# Recognizing a YgjP-like metallopeptidase domain with a minibinder

A tryptophan on a helix, with a tyrosine next to it, marks the site studied here on a YgjP-like metallopeptidase domain-containing protein from bacterium 1XD42-8. The site also takes in an exposed strand edge and several charged side chains. Every structure described is a computed model, and every outcome is a prediction drawn from such models rather than a measurement.

Target sequence: MQINLSGNKYTVEKKPNRIVLTAPEGATTEGKEQALTEWYRTELKRVLKPVFDDCKTRTGIDAEEVRIKKMKTRWGTCNIEKRRIWVNLQLVKKPPECLEYIIIHELVHLIESTHTNRFSALVEEHCPTWKDAKKLLTELPLDYIEKGDIFGDEE

Starting minibinder, 66 residues: MAKEKEERIPREGYFPGYEVFLVTYDEDGEMIPMQIPPEALFDRELLREYLKRFERFLEEHRRRKQ

Structure prediction before any mutation:
């Protein structure tokens, strides 16, 4: 993947067991970090479809759209009327079971809109590892990017 | 609060078995690689530490060629 930032050309290559960031001479620390952020977005888009399809099959619940955006306070959201799920870009930095848990959590909102006992039972039924995923999301908080001026607040 | 410098996020469970490299090509076209731990992809402070190490490595490389 080639990434062009502020006149610099970066490449991020993902091979079977290797990830390589190639940066031009004189590239700044901030530039290299930004290139990895753009790669994170592309990588999350690539893995989102098969994970969502698996979650759809396991739950029997479908959404019209699944989208990615950077969120400051949430790992995911659901618009029940539009049947649209948003997942946080930062989930690419978490173990894959975290993305799975968030997708199932938001899919269940299409059946049970509030966090009732039935909601919790549905999430546990379809995602029995949900406690482990929730613990990982709590222990690896979004404040890894609390300096959002480079990663979070840019449009 | 992160207080343990050696006890950062475990390597396994994120990109198990992956090798991660930072690369720059110098003025003569020579590849200058540095391997970094894969957990640096998930820990901003660790990533910045290795990016700074890479900058120092590149500067030393330039001095030795001059």
């Amino acid at each position: 993947m080639q990434i062009n930032l502020s006149g610099n050309k970066y490449t991020v290559e993902k091979k079977p067991n290797r990830i390589v960031l190639t940066a031009p001479e004189g590239a700044t620390t901030e530039g290299k970090e930004q290139a990895l952020t753009e790669w994170y977005r592309t990588e999350l888009k690539r893995v989102l479809k098969p994970v969502f399809d698996d979650c759809k099959t396991r739950t029997g619940i479908d959404a019209e759209e699944v989208r990615i955006k950077k969120m400051k306070t949430r790992w995911g959201t659901c618009n029940i009327e539009k049947r649209r799920i948003w997942v946080n870009l930062q989930l690419v930095k978490k173990p894959p079971e975290c993305l799975e848990y968030i997708i199932i959590h938001e899919l269940v909102h299409l059946i049970e809109s509030t966090h009732t006992n039935r909601f919790s039972a549905l999430v546990e039924e379809h995602c029995p590892t949900w406690k482990d995923a929730k613990k990982l999301l709590t222990e690896l908080p979004l404040d890894y990017i609390e300096k959002g001026d480079i990663f979070g607040d840019e449009e | 609060m992160a207080k343990e410098k050696e006890e950062r996020i475990p390597r396994e469970g994120y990109f198990p078995g992956y090798e991660v490299f930072l690369v720059t090509y110098d003025e003569d076209g020579e590849m200058i690689p540095m391997q970094i731990p894969p957990e640096a992809l998930f820990d901003r402070e660790l990533l910045r530490e290795y990016l700074k190490r890479f900058e120092r490595f590149l500067e030393e490389h330039r001095r030795r060629k001059q």

The binder's Glu19, Phe21 and Val23 pair through backbone hydrogen bonds with the target from Asn17 to Ala23. The preceding binder loop rests Phe15 against target Ile19 and Trp39, while the binder's second helix forms salt bridges with target Glu25, Lys32 and Glu33.

## 1. Positions 54 and 62

The changes are phenylalanine 54 to tryptophan and arginine 62 to histidine. Predicted outcome: loss of affinity.

Both lie in the binder's second helix. The larger ring packs against target Ala23 and Lys32, where phenylalanine only grazes Lys32, but His62 gives up the salt bridge to target Glu25. Binder Glu55 also loses its bridge to Lys32. The lost charge pairs may outweigh the added packing, and the starting design remains the running best.

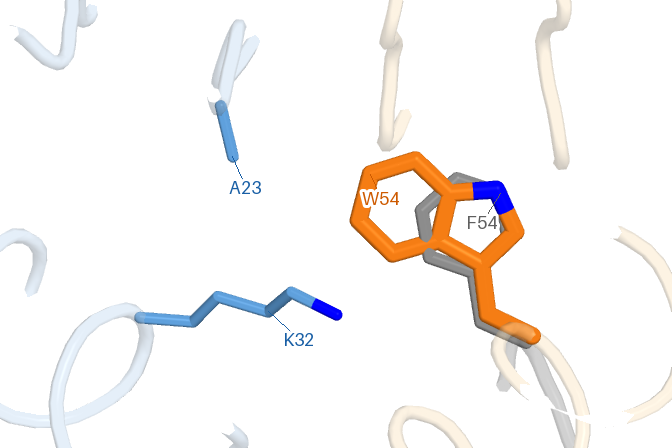
Phenylalanine 54 (gray) to tryptophan (orange), with target Ala23 and Lys32 in blue. Only one of the repeated predictions is pictured each time, with dashes for its possible hydrogen bonds; only those that persist from model to model count as bonds in the text.

## 2. Positions 14 and 24

The variant assessed here takes tyrosine 14 to lysine and threonine 24 to leucine, and its predicted binding is far weaker than that of the running best.

The loop tyrosine ordinarily lies against target Lys94 and Pro95, and the strand threonine touches target Glu25 and hydrogen-bonds to the Ala23 backbone. The variant cannot be placed reliably, so the missing ring, the missing hydroxyl or both could be responsible.

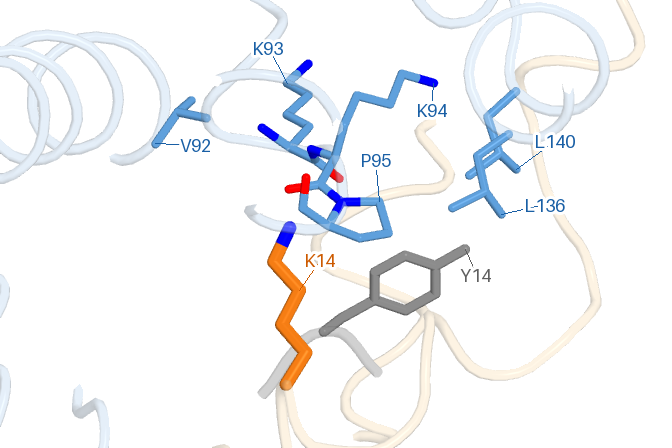
Tyrosine 14 to lysine, overlaid on the earlier pose near target Lys94 and Pro95.

## 3. Position 42

In the phenylalanine 42 to glycine variant, the modelled association is about as strong as in the running best.

The ring, on the binder's first helix, leans on target Lys93, which glycine scarcely reaches. That packing appears to contribute little, and the change is not adopted.

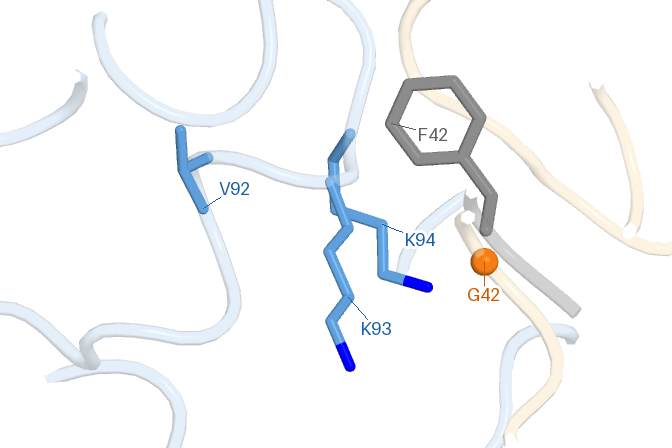
Phenylalanine 42 to glycine, beside target Val92, Lys93 and Lys94.

## 4. Position 12

The change is glutamate 12 to arginine. Predicted outcome: gain of affinity.

The loop glutamate has no lasting partner, whereas arginine forms a salt bridge with target Glu97. Reversing the charge within reach of an acidic side chain plausibly explains the gain. This variant becomes the running best.

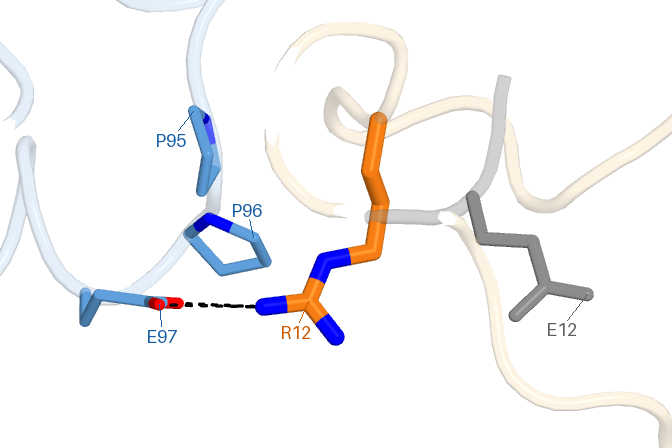
Glutamate 12 to arginine near target Pro96 and Glu97, with the old binder overlaid on the new pose.

## 5. Position 15

Here the phenylalanine 15 to histidine variant is assessed, and its computed binding is far weaker than that of the running best.

This loop phenylalanine nestles among target Ile19, Trp39, Tyr40, Glu43 and Val92. With histidine, no dependable arrangement of the complex emerges. A smaller, more polar ring probably covers this largely hydrophobic patch poorly and costs more to withdraw from water.

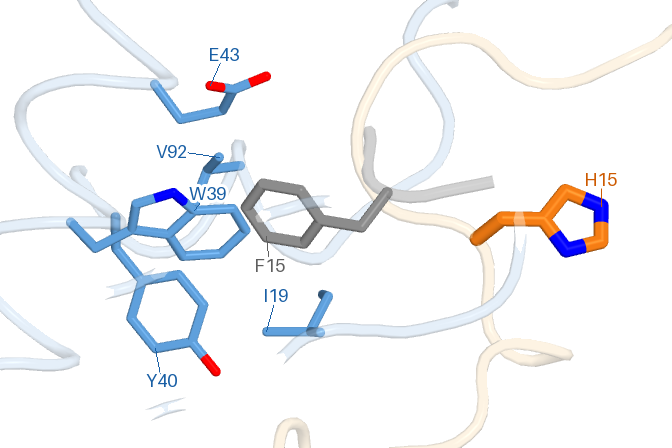
Phenylalanine 15 to histidine, among target Ile19, Trp39, Tyr40, Glu43 and Val92.

## 6. Position 14

With tyrosine 14 changed to leucine, the binder is predicted to hold the target about as tightly as the running best does.

Tyrosine now touches target Val47, Val92, Pro96 and Leu99. Leucine retains Val92 and Pro96, suggesting that an aliphatic side chain supplies enough nonpolar surface. Tyrosine stays.

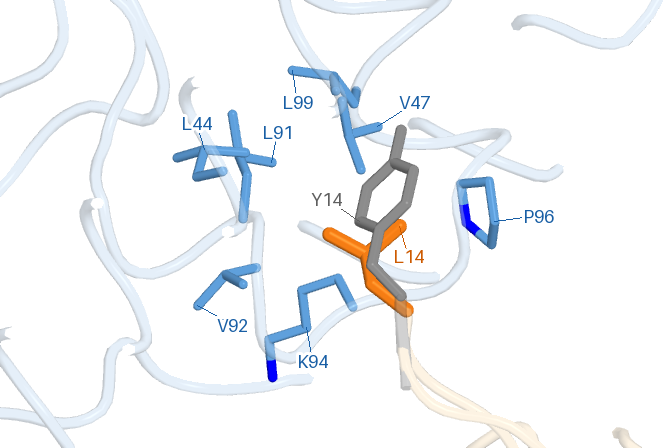
Tyrosine 14 to leucine, near target Val47, Val92, Pro96 and Leu99.

## 7. Positions 12 and 18

The changes are arginine 12 to tyrosine and tyrosine 18 to threonine. Predicted outcome: essentially unchanged affinity.

The binder shifts, and position 12 trades its bridge to target Glu97 for packing against Val47, Val92, Pro96 and Leu99. Further along the loop, threonine keeps target Arg18 and Ile19 but relinquishes Lys14 and Asn17, and binder Phe15 leaves Ile19. Gains and losses may cancel. Neither change is kept.

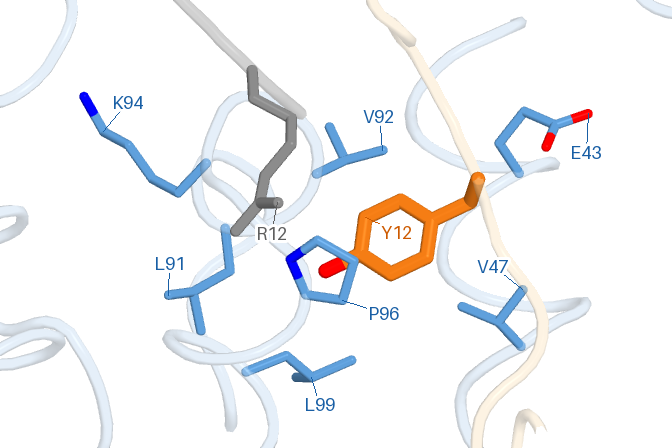
Arginine 12 to tyrosine near target Val47, Val92, Pro96 and Leu99, with the old binder overlaid on the new pose.

## 8. Position 19

The variant under study takes glutamate 19 to leucine, and its expected binding is on par with that of the running best.

The salt bridge to target Arg18 disappears, but the backbone hydrogen bonds to target Asn17 and Ile19 survive. This strand position seems to work mainly through its main chain. Glutamate is retained.

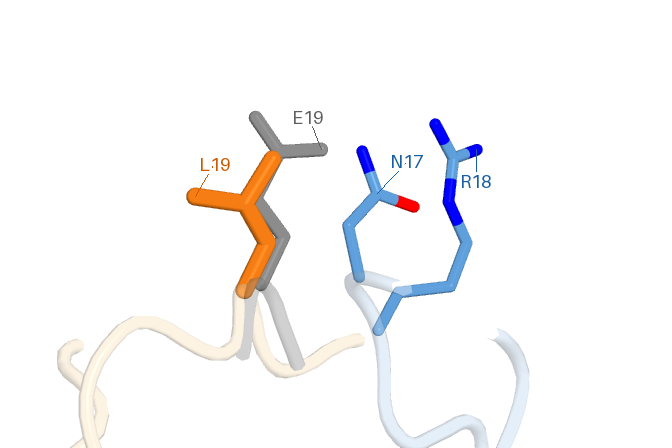
Glutamate 19 to leucine, beside target Asn17 and Arg18.

## 9. Position 22

In the leucine 22 to aspartate variant, the predicted association is weaker than in the running best.

Leucine packs against target Leu21, whereas aspartate forms a salt bridge with target Lys32. Binder Lys52 gains contact with target Thr29, but along the binder strand Glu19, Val23 and Thr24 lose interactions with target Arg18, Val20 and Ala23, respectively. The new charge pair apparently cannot repay this disturbance, consistent with aspartate's poor fit to strands.

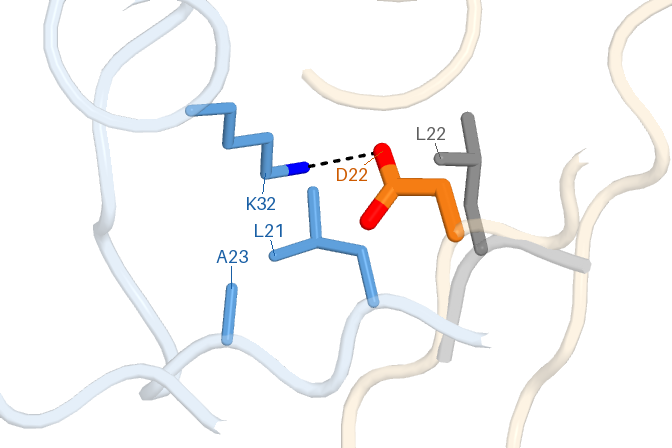
Leucine 22 to aspartate, near target Leu21, Ala23 and Lys32.

## 10. Positions 9 and 15

The changes are isoleucine 9 to glutamine and phenylalanine 15 to tryptophan. Predicted outcome: gain of affinity.

Tryptophan preserves the packing around target Trp39 and adds a hydrogen bond to target Glu43, a natural partner for an indole NH. Glutamine, also in a loop, forfeits isoleucine's contact with target Leu136. Elsewhere, binder Glu27 gains a backbone hydrogen bond to target Glu25, and binder Phe54 settles against target Lys32. Tryptophan is the likelier contributor, but its effect is not isolated. Both changes enter the running best.

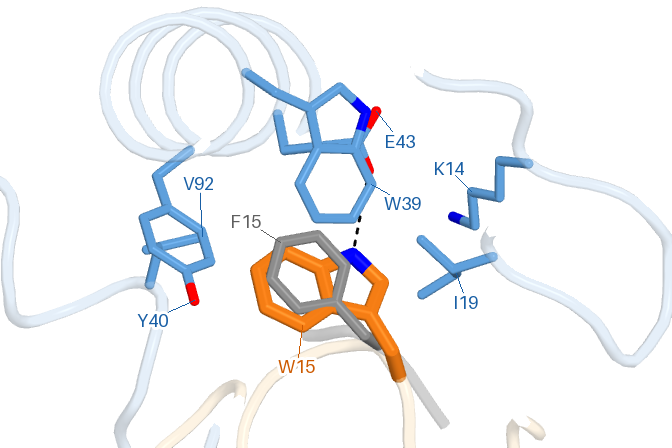
Phenylalanine 15 to tryptophan, among target Ile19, Trp39, Tyr40, Glu43 and Val92.

## 11. Positions 12 and 55

Assessed here are arginine 12 to phenylalanine and glutamate 55 to lysine, and the resulting modelled binding is far weaker than that of the running best.

Binder Arg12 at this stage bonds backbone to backbone with target Lys94, while Glu55, on the binder's second helix, touches target Thr28 and hydrogen-bonds to Thr29. Neither replacement finds a stable partner. The binder moves, and its Trp15 loses the bond to target Glu43, so the disruption extends beyond the changed positions.

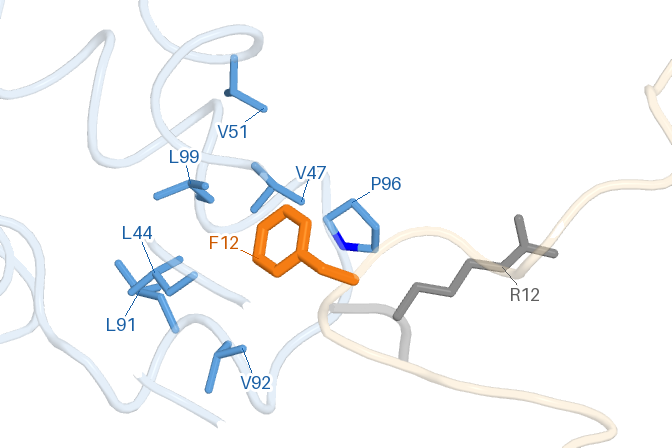
Arginine 12 to phenylalanine, with target Val47, Val92 and Pro96 and the old binder overlaid on the new pose.

## 12. Position 44

In the arginine 44 to serine variant, the computed hold on the target is about as strong as in the running best.

From the second helix, arginine bridges to target Glu33 and touches Asp143. Serine instead hydrogen-bonds to target Lys93 and Asp143, which may offset both the missing bridge and binder Leu41's lost packing against target Tyr40. Arginine stays.

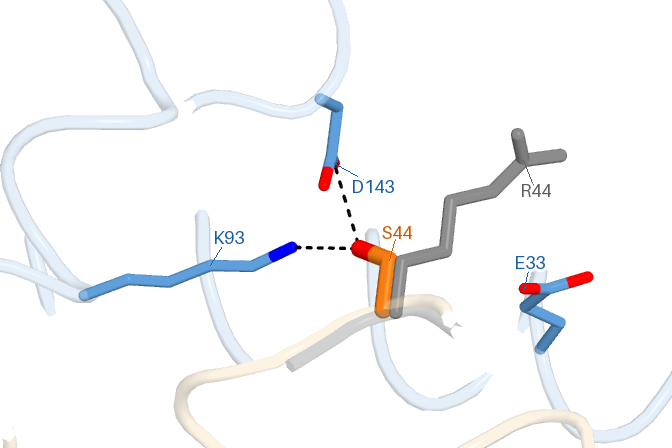
Arginine 44 to serine, with target Glu33, Lys93 and Asp143.

## 13. Position 42

The change is phenylalanine 42 to tyrosine. Predicted outcome: gain of affinity.

Both rings rest on target Lys93, no new hydrogen bond appears, and binder Leu41 loses its packing against target Tyr40. The contacts do not explain the improvement. Tyr42 joins the running best.

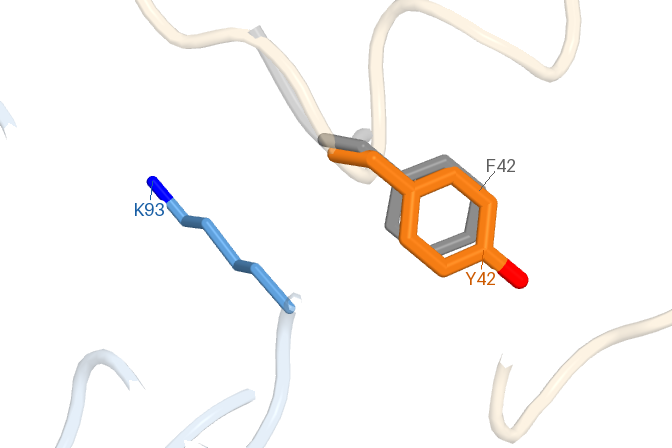
Phenylalanine 42 to tyrosine, beside target Lys93.

## 14. Positions 48 and 54

This variant combines arginine 48 to methionine with phenylalanine 54 to leucine, and its predicted binding is on par with that of the running best.

On the second helix, methionine sheds arginine's bridges to target Glu30 and Glu33 but still lies against Glu33, and leucine maintains contact with target Lys32. Binder Thr24 gains interactions with target Ala23 and Pro24 as contacts with Glu25 lapse, including binder Arg62's bridge. These charge pairs seem dispensable in this setting. Neither change is adopted.

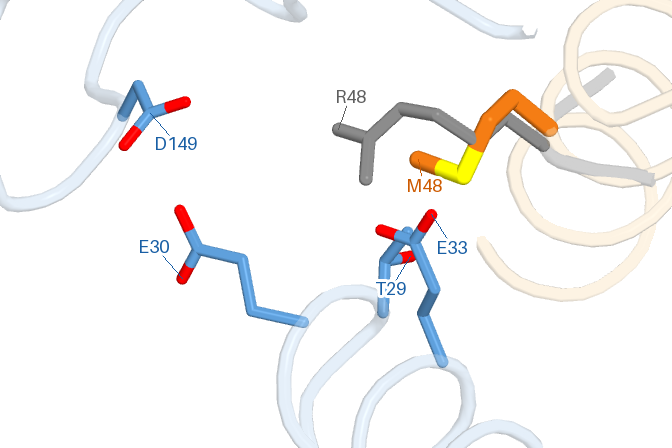
Arginine 48 to methionine, near target Glu30 and Glu33.

## 15. Positions 12 and 42

In the variant taking arginine 12 to alanine and tyrosine 42 to tryptophan, the expected association is far weaker than in the running best.

Arginine by now only brushes target Pro95 and Leu136, and alanine makes similarly faint contact with target Leu44, Val47 and Val92. The new tryptophan still meets target Lys93. However, binder Trp15 loses both its packing and its hydrogen bond with target Glu43. That indirect effect may contribute, but it cannot be assigned to either change.

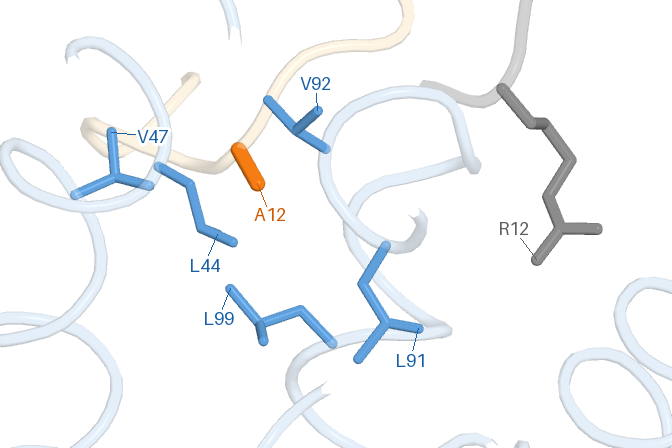
Arginine 12 to alanine near target Leu44, Val47 and Val92, with the old binder overlaid on the new pose.

## 16. Positions 48 and 55

The changes are arginine 48 to alanine and glutamate 55 to phenylalanine. Predicted outcome: a large loss of affinity.

The second helix is stripped of side chains that bridge to target Glu30 and Glu33 and hydrogen-bond to Thr29, and the binder's placement becomes uncertain. Since methionine is tolerated at 48 in variant 14, suspicion falls on position 55, although alanine also lacks methionine's reach.

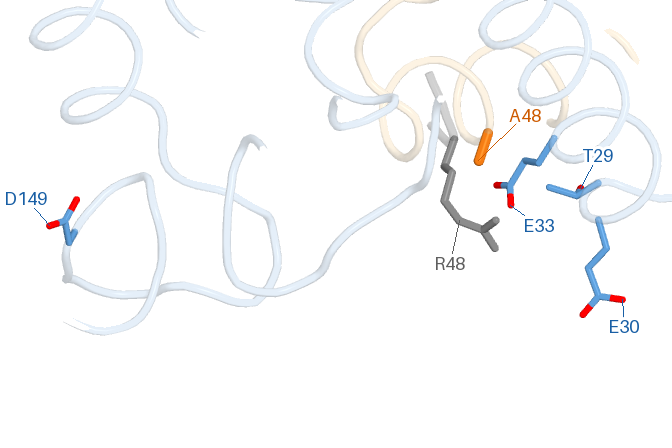
Arginine 48 to alanine, with target Thr29, Glu30 and Glu33.

## 17. Position 22

It is the leucine 22 to isoleucine variant that is assessed here, and its modelled binding roughly matches that of the running best.

Isoleucine only skims target Leu21 and Lys32, and binder Val23 loses contact with target Thr22. Close packing against Leu21 thus seems unnecessary, and aspartate's earlier penalty more probably reflects its charge or backbone preference. Leucine is retained.

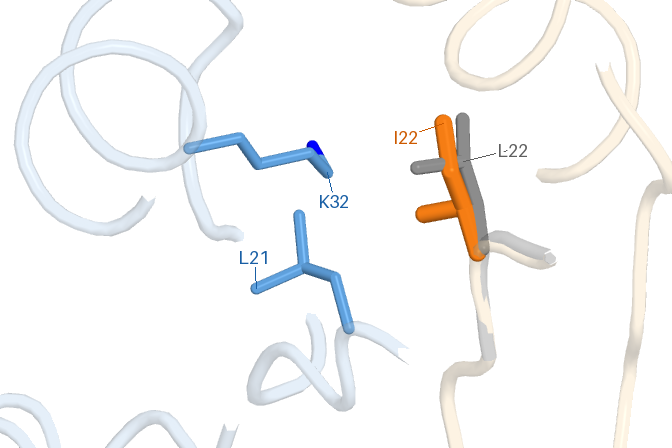
Leucine 22 to isoleucine, near target Leu21 and Lys32.

## 18. Positions 40 and 62

With alanine 40 changed to leucine and arginine 62 to leucine, the predicted association is far weaker than in the running best.

Alanine, on the first helix, just reaches target Tyr40, and arginine bridges to target Glu25. Crowding at the former site or lost charge at the latter could be responsible, but the variant yields no trustworthy complex to distinguish them.

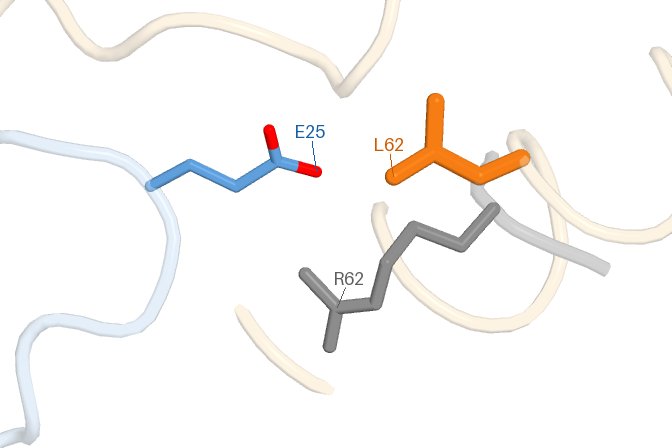
Arginine 62 to leucine, overlaid on the earlier pose beside target Glu25.

## 19. Position 48

The change is arginine 48 to glutamine. Predicted outcome: essentially unchanged affinity.

A hydrogen bond to target Glu33 replaces the bridges to Glu30 and Glu33. Together with the methionine variant, this suggests that a side chain reaching Glu33 suffices without a positive charge. The running best stands.

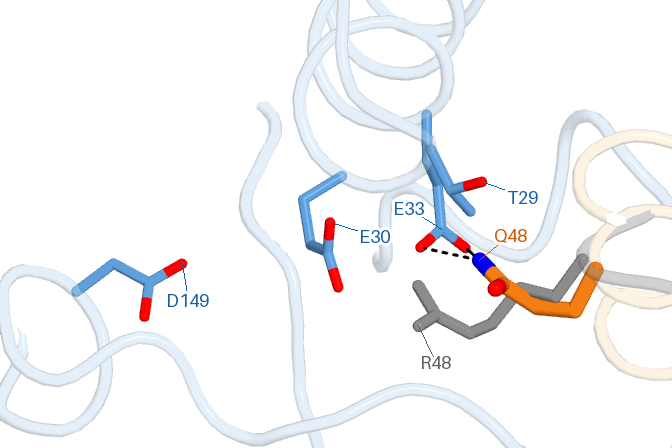
Arginine 48 to glutamine, near target Glu30 and Glu33.

## What the target asks of a binder

The best design overall is variant 13, which carries isoleucine 9 to glutamine, glutamate 12 to arginine, phenylalanine 15 to tryptophan and phenylalanine 42 to tyrosine. Its interface is modelled with confidence, and its predicted binding is far stronger than that of the starting design.

Final sequence: MAKEKEERQPRRGYWPGYEVFLVTYDEDGEMIPMQIPPEALYDRELLREYLKRFERFLEEHRRRKQ

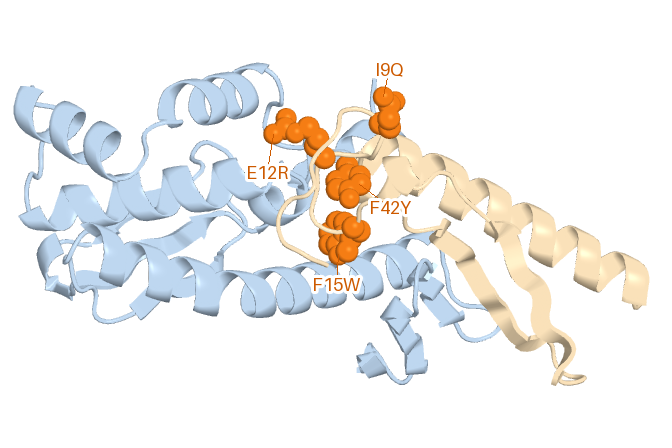
The final complex, with the target pale blue, the binder pale orange and side chains that differ from the start as orange spheres.

The predictions favor a binder strand, spanning positions 19 to 24, paired with the target's strand edge, and a large aromatic residue at binder position 15 against target Trp39. Tryptophan there can also hydrogen-bond to target Glu43. On the binder, they further favor nonpolar surface at 14 and 22, arginine over glutamate at 12, and tyrosine over phenylalanine at 42.

Along the second helix, binder Leu47 and Leu51 supply packing, while the salt bridges from 44 and 48 each appear replaceable. Binder Glu55 and Arg62 are prudent to keep, as are Thr24 and Ala40, although the predicted losses at these positions all come from paired changes. The clearest things to avoid, by these predictions, are a small polar ring at 15 and aspartate at 22, even though the latter gains a salt bridge.